# Reading the interface between a minibinder and a polyketide cyclase

A valine in a surface loop of the polyketide cyclase from *Plantactinospora* offers a binder a hydrophobic foothold, beside strands that mix charged and nonpolar side chains. Our binder for this target is a 65-residue minibinder with two helices.

Target sequence: MDDDLANRFDDIHWPDGLSPEGADLFTHNEVFIDASCSTVWQLLIAAEQWPQWYPNAHDVQILNDRTGVLREDSRFQWTTLGIDVLSEIFEFVPDTRIGWYGNAVGLRAYHAWRLLDESNRCHVIMEEAARGPAAVGMRNSDPDGMHKAHDLWNDRLKLLAERR

Starting binder: SEERDRLLRERLNLYHRELIRIFEKFEAGLEKNPDSEDGEDVFRDFRDELRVFLEDLMEMLEEFA

Predicted complex (target, then binder):
């Protein structure tokens, strides 16, 4: 967990000013899922369903679409880890990459997913970098909290994808 | 532009909800700590959260200037 920056994946496209260098909070998480990356992708982009299987996601609402599924231009609001967040897609490459800004009061973040097709499994990498006084507050009150929450997200995604 | 106005309204909704949370946390803190000595910590935390709130609100508004 305190090694997350050292384990940083080198193939994520960070927006200017939101990269891991100098971030107040950074996480690296990964999981291997015995399913195709396409299966994993379909579960991941169904964002309005996240609360059904990921306990740290609440009240997910896509603001500019009614399908409940993320698109290249999606904006969505949700609550996670006790924080109300407005997110906007920055990168959307089906089956491969999705990244979004996370804006909250006192917090600016980028959350990135990279899906690597490894024959009969999908290698899922999830990283997030956050800045601001709310990010400092999160780090100080529970330094491992975001890492553990993101492990749970990956573990639940794995459980769901492997039942298919 | 209309898109920019929509984005600003969406961002302002975050601030509205956060302000409500800050006040609710303050009120809850006073109920749990009715002693005046513990109440000073509750007031300090409230002040500190409001300062962060107001500073971030101004930074956000400058993004839309």
């Amino acid at each position: 967990m305190d090694d997350d920056l050292a384990n940083r994946f080198d193939d994520i496209h960070w927006p200017d000013g939101l990269s891991p260098e100098g971030a107040d909070l950074f996480t690296h998480n990964e999981v291997f899922i015995d399913a195709s990356c396409s299966t994993v992708w379909q579960l991941l982009i169904a964002a309005e369903q996240w609360p059904q299987w990921y306990p740290n996601a609440h009240d997910v609402q896509i603001l500019n679409d009614r399908t409940g599924v993320l698109r290249e231009d999606s904006r969505f609001q949700w609550t996670t880890l006790g924080i109300d967040v407005l997110s906007e897609i920055f990168e959307f490459v089906p089956d491969t990459r999705i990244g979004w800004y996370g804006n909250a009061v006192g917090l600016r973040a980028y959350h990135a997913w990279r899906l690597l097709d490894e024959s009969n499994r999908c290698h899922v990498i999830m990283e997030e970098a956050a800045r601001g006084p709310a990010a400092v507050g999160m780090r100080n009150s529970d330094p491992d909290g975001m890492h553990k929450a993101h492990d749970l997200w990956n573990d639940r995604l794995k459980l769901l994808a492997e039942r298919r | 532009s209309e898109e920019r106005d929509r984005l600003l309204r969406e961002r302002l909704n975050l601030y509205h909800r956060e302000l409500i949370r800050i006040f609710e946390k303050f009120e809850a803190g006073l109920e749990k700590n009715p002693d005046s000595e513990d109440g000073e910590d509750v007031f300090r935390d409230f002040r500190d959260e409001l300062r962060v709130f107001l500073e971030d609100l101004m930074e956000m508004l400058e993004e839309f200037a």

That valine is the target's V105, and binder residues Y15, E18 and D56 start out against it. Helix 1 also runs across the target's strands, while helix 2 reaches the target's R108 and P133. Every structure and binding effect here is computed, not measured.

Each variant is made from the parent sequence, meaning the best design so far, and compared with it.

## 1. Positions 11 and 18

Should R to Q at position 11, with E to M at position 18, be considered a gain-of-binding variant?

Result: No, it loses a great deal of predicted binding.

In the parent sequence, R11 lies against the target's L86 and N103, near the like-charged R108, and E18 rests on target V105. The variant cannot be placed reliably on the target, so contacts cannot explain the loss, and neither replacement can be blamed alone.

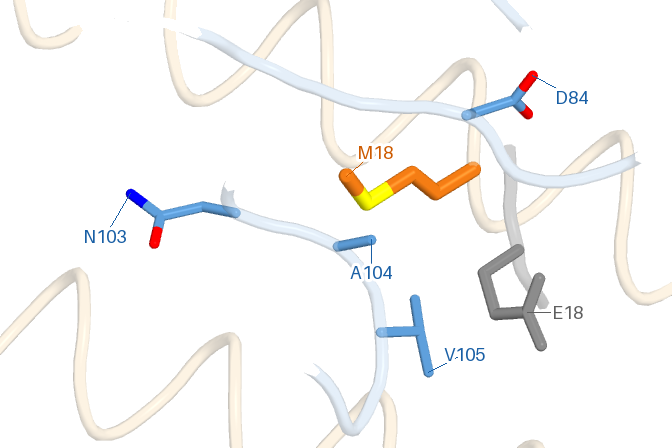
E to M at position 18, with the old side chain gray, the new one orange, and target D84, N103, A104 and V105 blue. Each close-up shows one of several predicted models, with close polar atoms joined by dashes; the description keeps to bonds found in a majority of the models.

## 2. Position 7

Is L to R at position 7 a gain, a loss or neutral for binding?

Result: A predicted gain.

L7, on helix 1, leans on the target's R75. Arginine keeps that contact and adds a salt bridge to target E88, which probably outweighs the repulsion from R75. This variant becomes the parent sequence.

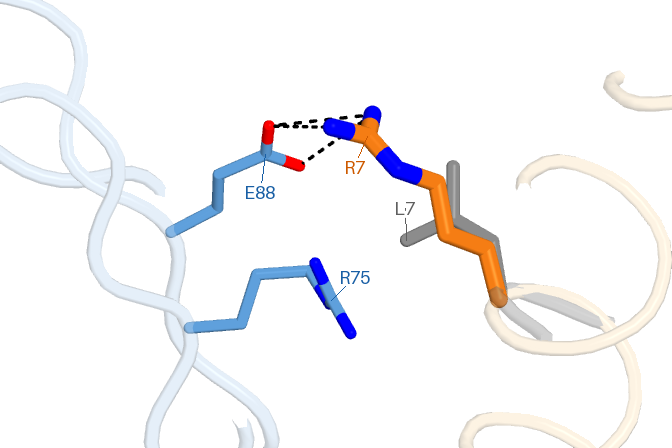
L to R at position 7, with target R75 and E88.

## 3. Positions 18 and 52

Does E to Y at position 18, with V to Y at position 52, enhance affinity?

Result: No, modelled affinity is diminished.

The tyrosines touch the same target residues as their predecessors, V105 and P133 respectively. New contacts appear along helix 1, while binder D56 stops packing against target G106. The rings may be too bulky, though their effects cannot be separated. Neither is kept.

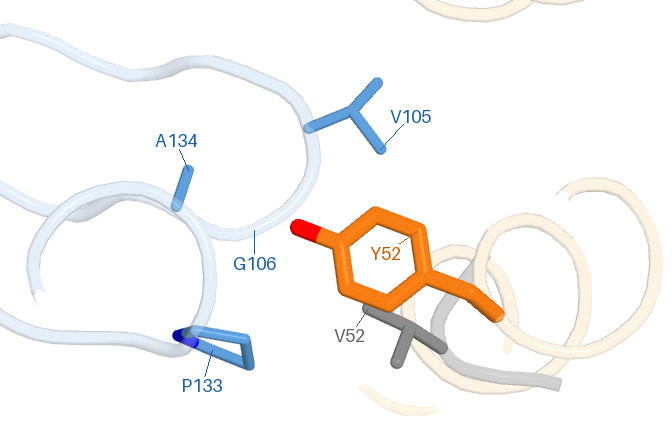
V to Y at position 52, with target V105, G106, P133 and A134.

## 4. Position 52

Does binding survive V to I at position 52 intact?

Result: Yes, predicted binding is about the same.

Isoleucine, one carbon larger, sits against the target's P133 as valine does. Either branched side chain seems to suit the nonpolar proline ring. The parent sequence keeps V52.

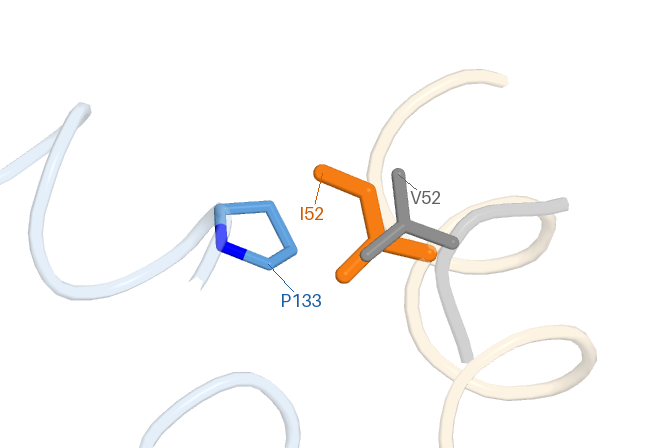
V to I at position 52, with target P133.

## 5. Positions 18 and 52

Is E to T at position 18, with V to I at position 52, expected to enhance or reduce affinity?

Result: It is expected to enhance it.

T18 and I52 retain the contacts with target V105 and P133. Elsewhere, binder N13 and R17 gain hydrogen bonds to target Q77 and T79, and binder L14 trades target L86 for A104. Binder E3 loses its salt bridge to target R75, and binder R11 leaves target N103.

Since I52 alone is neutral, the threonine appears to matter, by itself or together with isoleucine. Its short, uncharged side chain may let helix 1 settle better beside the target's valine. Both replacements enter the parent sequence.

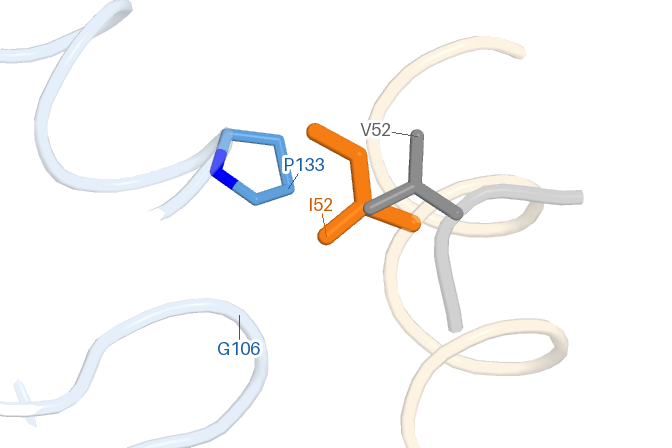
V to I at position 52, with target G106 and P133.

## 6. Position 35

In which direction does D to S at position 35 shift affinity?

Result: Neither; predicted affinity is essentially unchanged.

Position 35 lies in the binder's loop, where neither side chain holds onto the target. The replacement is not kept.

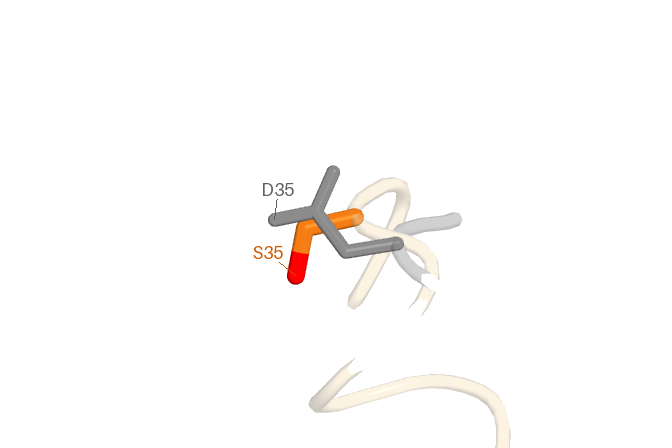
D to S at position 35, with no target residue close enough to draw.

## 7. Positions 15 and 17

Should Y to W at position 15, with R to G at position 17, count as a gain of binding?

Result: No, computed binding falls sharply.

Y15 touches target V105, and tryptophan extends that contact to N103 and A104. However, R17 gives up its hydrogen bond to target T79 and its salt bridge to D84, which glycine only grazes. Other contacts shift too, and binder N13 loses its hydrogen bond to target Q77.

Lost polar bonds and glycine's tendency to loosen helices are plausible causes, but tryptophan may share the blame. The parent sequence stands.

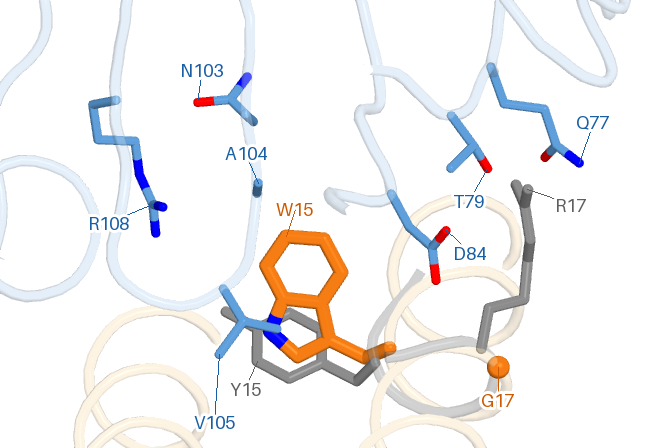
Y to W at position 15 and R to G at position 17, with target residues including T79, D84 and V105.

## 8. Positions 11 and 34

How would you label R to N at position 11, with P to S at position 34: gain, loss or neutral?

Result: Neutral, by prediction.

R11 rests on the target's L86 near the positive R108, whereas asparagine just brushes L86. Reduced packing and relieved repulsion may cancel. Loop position 34 has no lasting target contact either way. Neither replacement is kept.

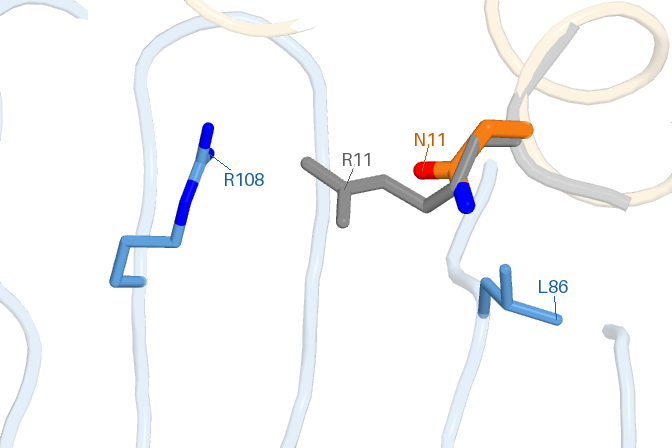
R to N at position 11, with target L86 and R108.

## 9. Positions 4 and 47

Does R to H at position 4, with R to I at position 47, raise affinity over the parent sequence?

Result: No, modelled affinity is comparable.

These positions, one on each helix, engage no target residue steadily before or after. The parent sequence stays.

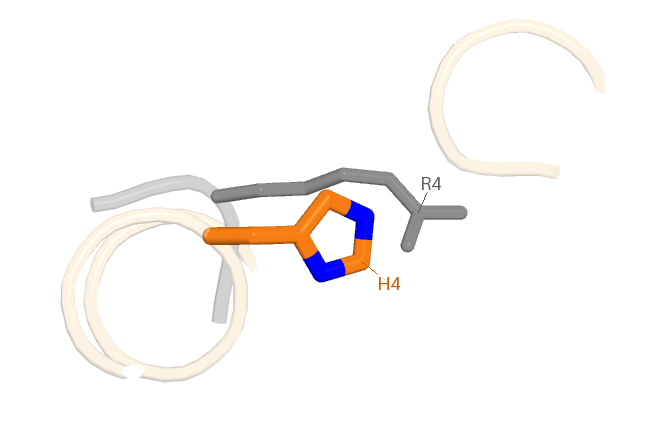
R to H at position 4, with no target residue in range.

## 10. Positions 28 and 32

Does binding come through A to D at position 28 and K to E at position 32 intact?

Result: Yes, it is predicted to stay about level.

The far end of helix 1 becomes more negative, but neither the old nor the new residues have a regular target partner. Both replacements are set aside.

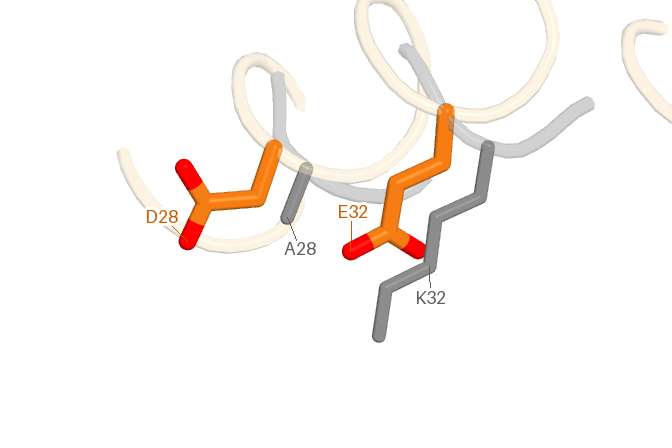
A to D at position 28 and K to E at position 32, with no target residue nearby.

## 11. Positions 39 and 51

Is G to R at position 39, with R to K at position 51, expected to enhance or reduce affinity?

Result: It is expected to do neither.

Both helix 2 positions remain outside the interface, which may be why even a much larger side chain at 39 is tolerated. The parent sequence is unchanged.

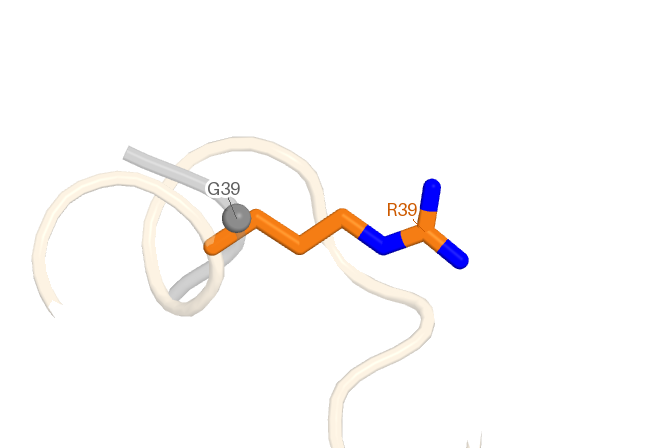
G to R at position 39, with no target residue in view.

## 12. Positions 6 and 56

Which way does R to F at position 6, with D to M at position 56, move affinity?

Result: Downward; predicted affinity drops steeply.

D56, on helix 2, lies against target V105 and G106, hydrogen-bonds to the G106 backbone and forms a salt bridge with R108. Methionine preserves only the packing. Binder R6 sits near the like-charged target R75, while phenylalanine finds no stable partner.

Losing the carboxylate is the likelier cause, although this variant does not isolate it. Both replacements are discarded.

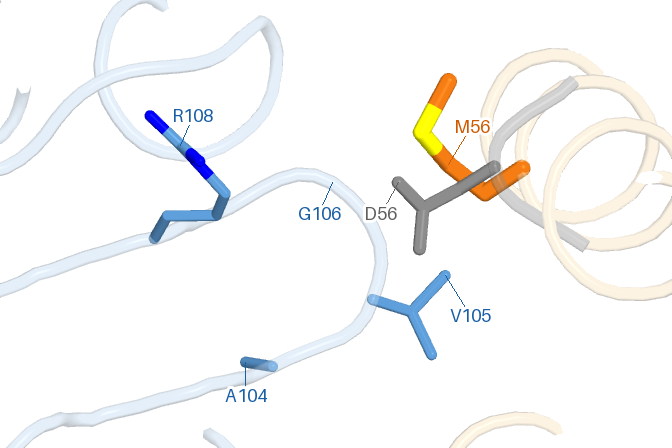
D to M at position 56, with target A104, V105, G106 and R108.

## 13. Position 21

Should R to N at position 21 be considered a gain-of-binding variant?

Result: No, it is predicted to lose binding.

In the parent sequence, R21 on helix 1 touches the target's G82 and forms a salt bridge with D84. Asparagine hydrogen-bonds to the G82 backbone instead, apparently too little to make up for the charge pair. R21 stays.

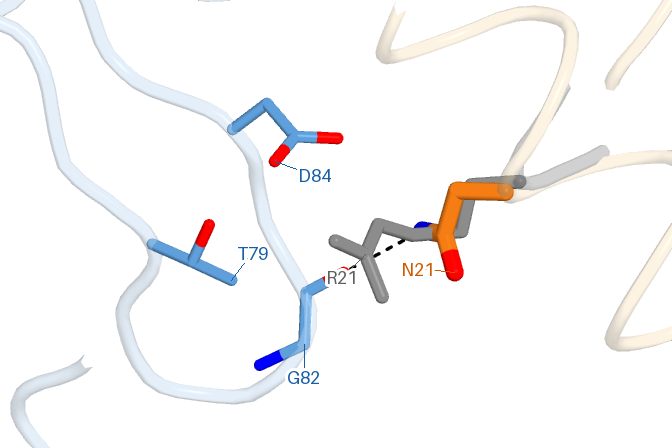
R to N at position 21, with target T79, G82 and D84.

## 14. Position 48

Is D to N at position 48 a gain, a loss or neutral?

Result: Computed binding is neutral.

The replacement removes a charge from helix 2 where neither residue makes a persistent target contact. It is not carried forward.

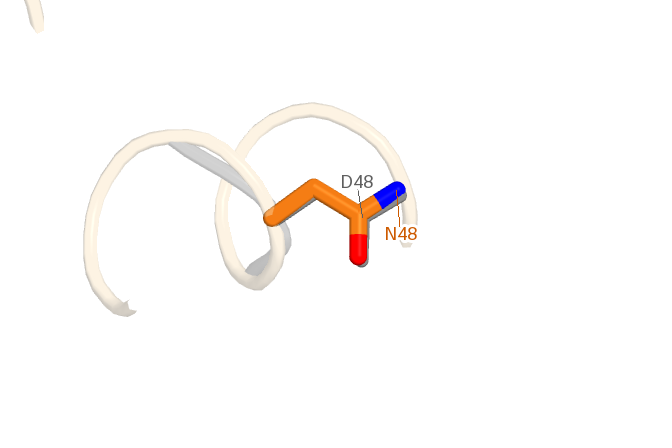
D to N at position 48, with no target residue near enough to show.

## 15. Positions 9 and 34

Does R to Q at position 9, with P to S at position 34, enhance affinity?

Result: No, expected affinity is comparable.

Although position 9 neighbours interface residues on helix 1, it has no steady hold on the target with either side chain, and nor does loop position 34. The parent sequence stands.

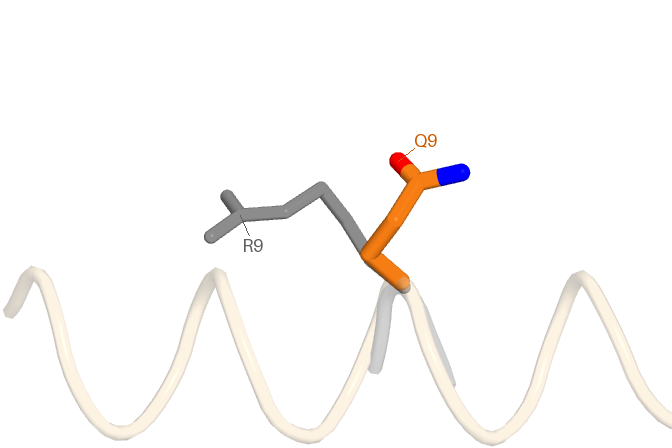
R to Q at position 9, with no target residue nearby.

## 16. Positions 7 and 21

Does binding survive R to D at position 7 and R to Y at position 21 intact?

Result: No, it is predicted to weaken.

Aspartate gives up R7's salt bridge to target E88. Tyrosine still touches target G82 but cannot replace R21's salt bridge to D84. Binder R11 also slips off target L86. Both acidic sites seem to prefer a positive partner, though each one's share is unknown. The arginines stay.

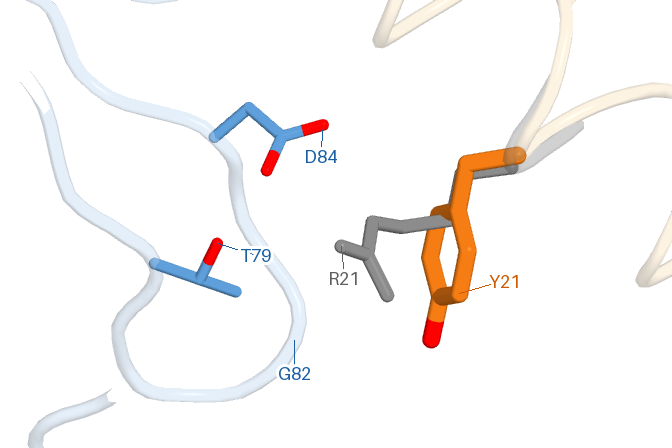
R to Y at position 21, with target T79, G82 and D84.

## 17. Position 2

Is E to R at position 2 expected to enhance or reduce affinity?

Result: Neither effect is expected.

This charge reversal at the start of helix 1 neither makes nor breaks a lasting target contact, and it is not adopted.

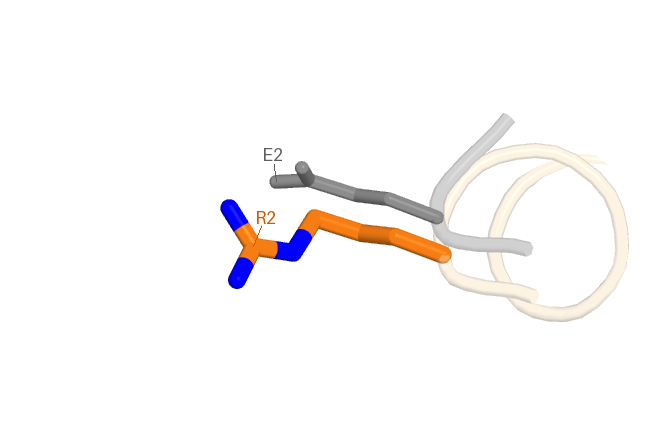
E to R at position 2, with no target residue in range.

## 18. Positions 11 and 63

In which direction does R to A at position 11, with E to I at position 63, shift affinity?

Result: Neither; modelled affinity is about the same.

Alanine only skims target L86, giving up R11's packing along with its like charge near target R108. Binder E63, on helix 2, pairs with R108 in the starting design but has no steady partner in the parent sequence, and isoleucine finds none. Neither replacement is kept.

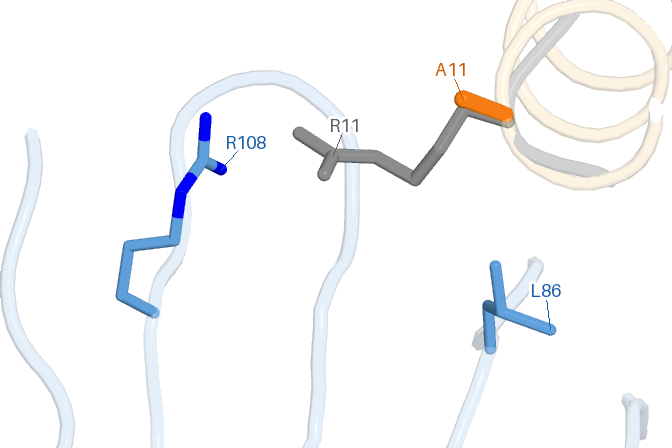
R to A at position 11, with target L86 and R108.

## What this target wants from a binder

The best design by predicted binding is variant 5, which carries L to R at position 7, E to T at position 18 and V to I at position 52.

Final binder: SEERDRRLRERLNLYHRTLIRIFEKFEAGLEKNPDSEDGEDVFRDFRDELRIFLEDLMEMLEEFA

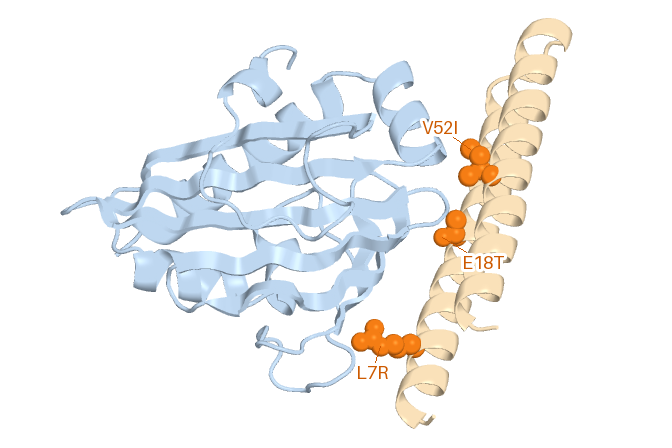
The final complex, with the target pale blue, the binder pale orange, and side chains that differ from the start as orange spheres.

The predictions favor long, positive side chains facing the target's acids: binder R7 for E88, and binder R17 and R21 for D84. The evidence is most direct at positions 7 and 21, each changed on its own. They also favor aspartate at position 56, which serves both the target's R108 and its G106 backbone. Binder E10, N13 and L14 meet target R75, Q77 and V85 respectively, but no variant tests them.

Around target V105, binder Y15, T18, F53 and D56 supply the packing, with compact threonine the favored choice at 18. Valine or isoleucine at position 52 suits target P133. Position 11 tolerates asparagine or alanine, and replacements away from the interface leave predicted binding about level.

The predictions argue against removing the charges at positions 7, 17, 21 and 56, placing glycine in the middle of helix 1, or putting large side chains at 15, 18 and 52. Most of these cautions come from paired replacements, so the responsible residue remains uncertain.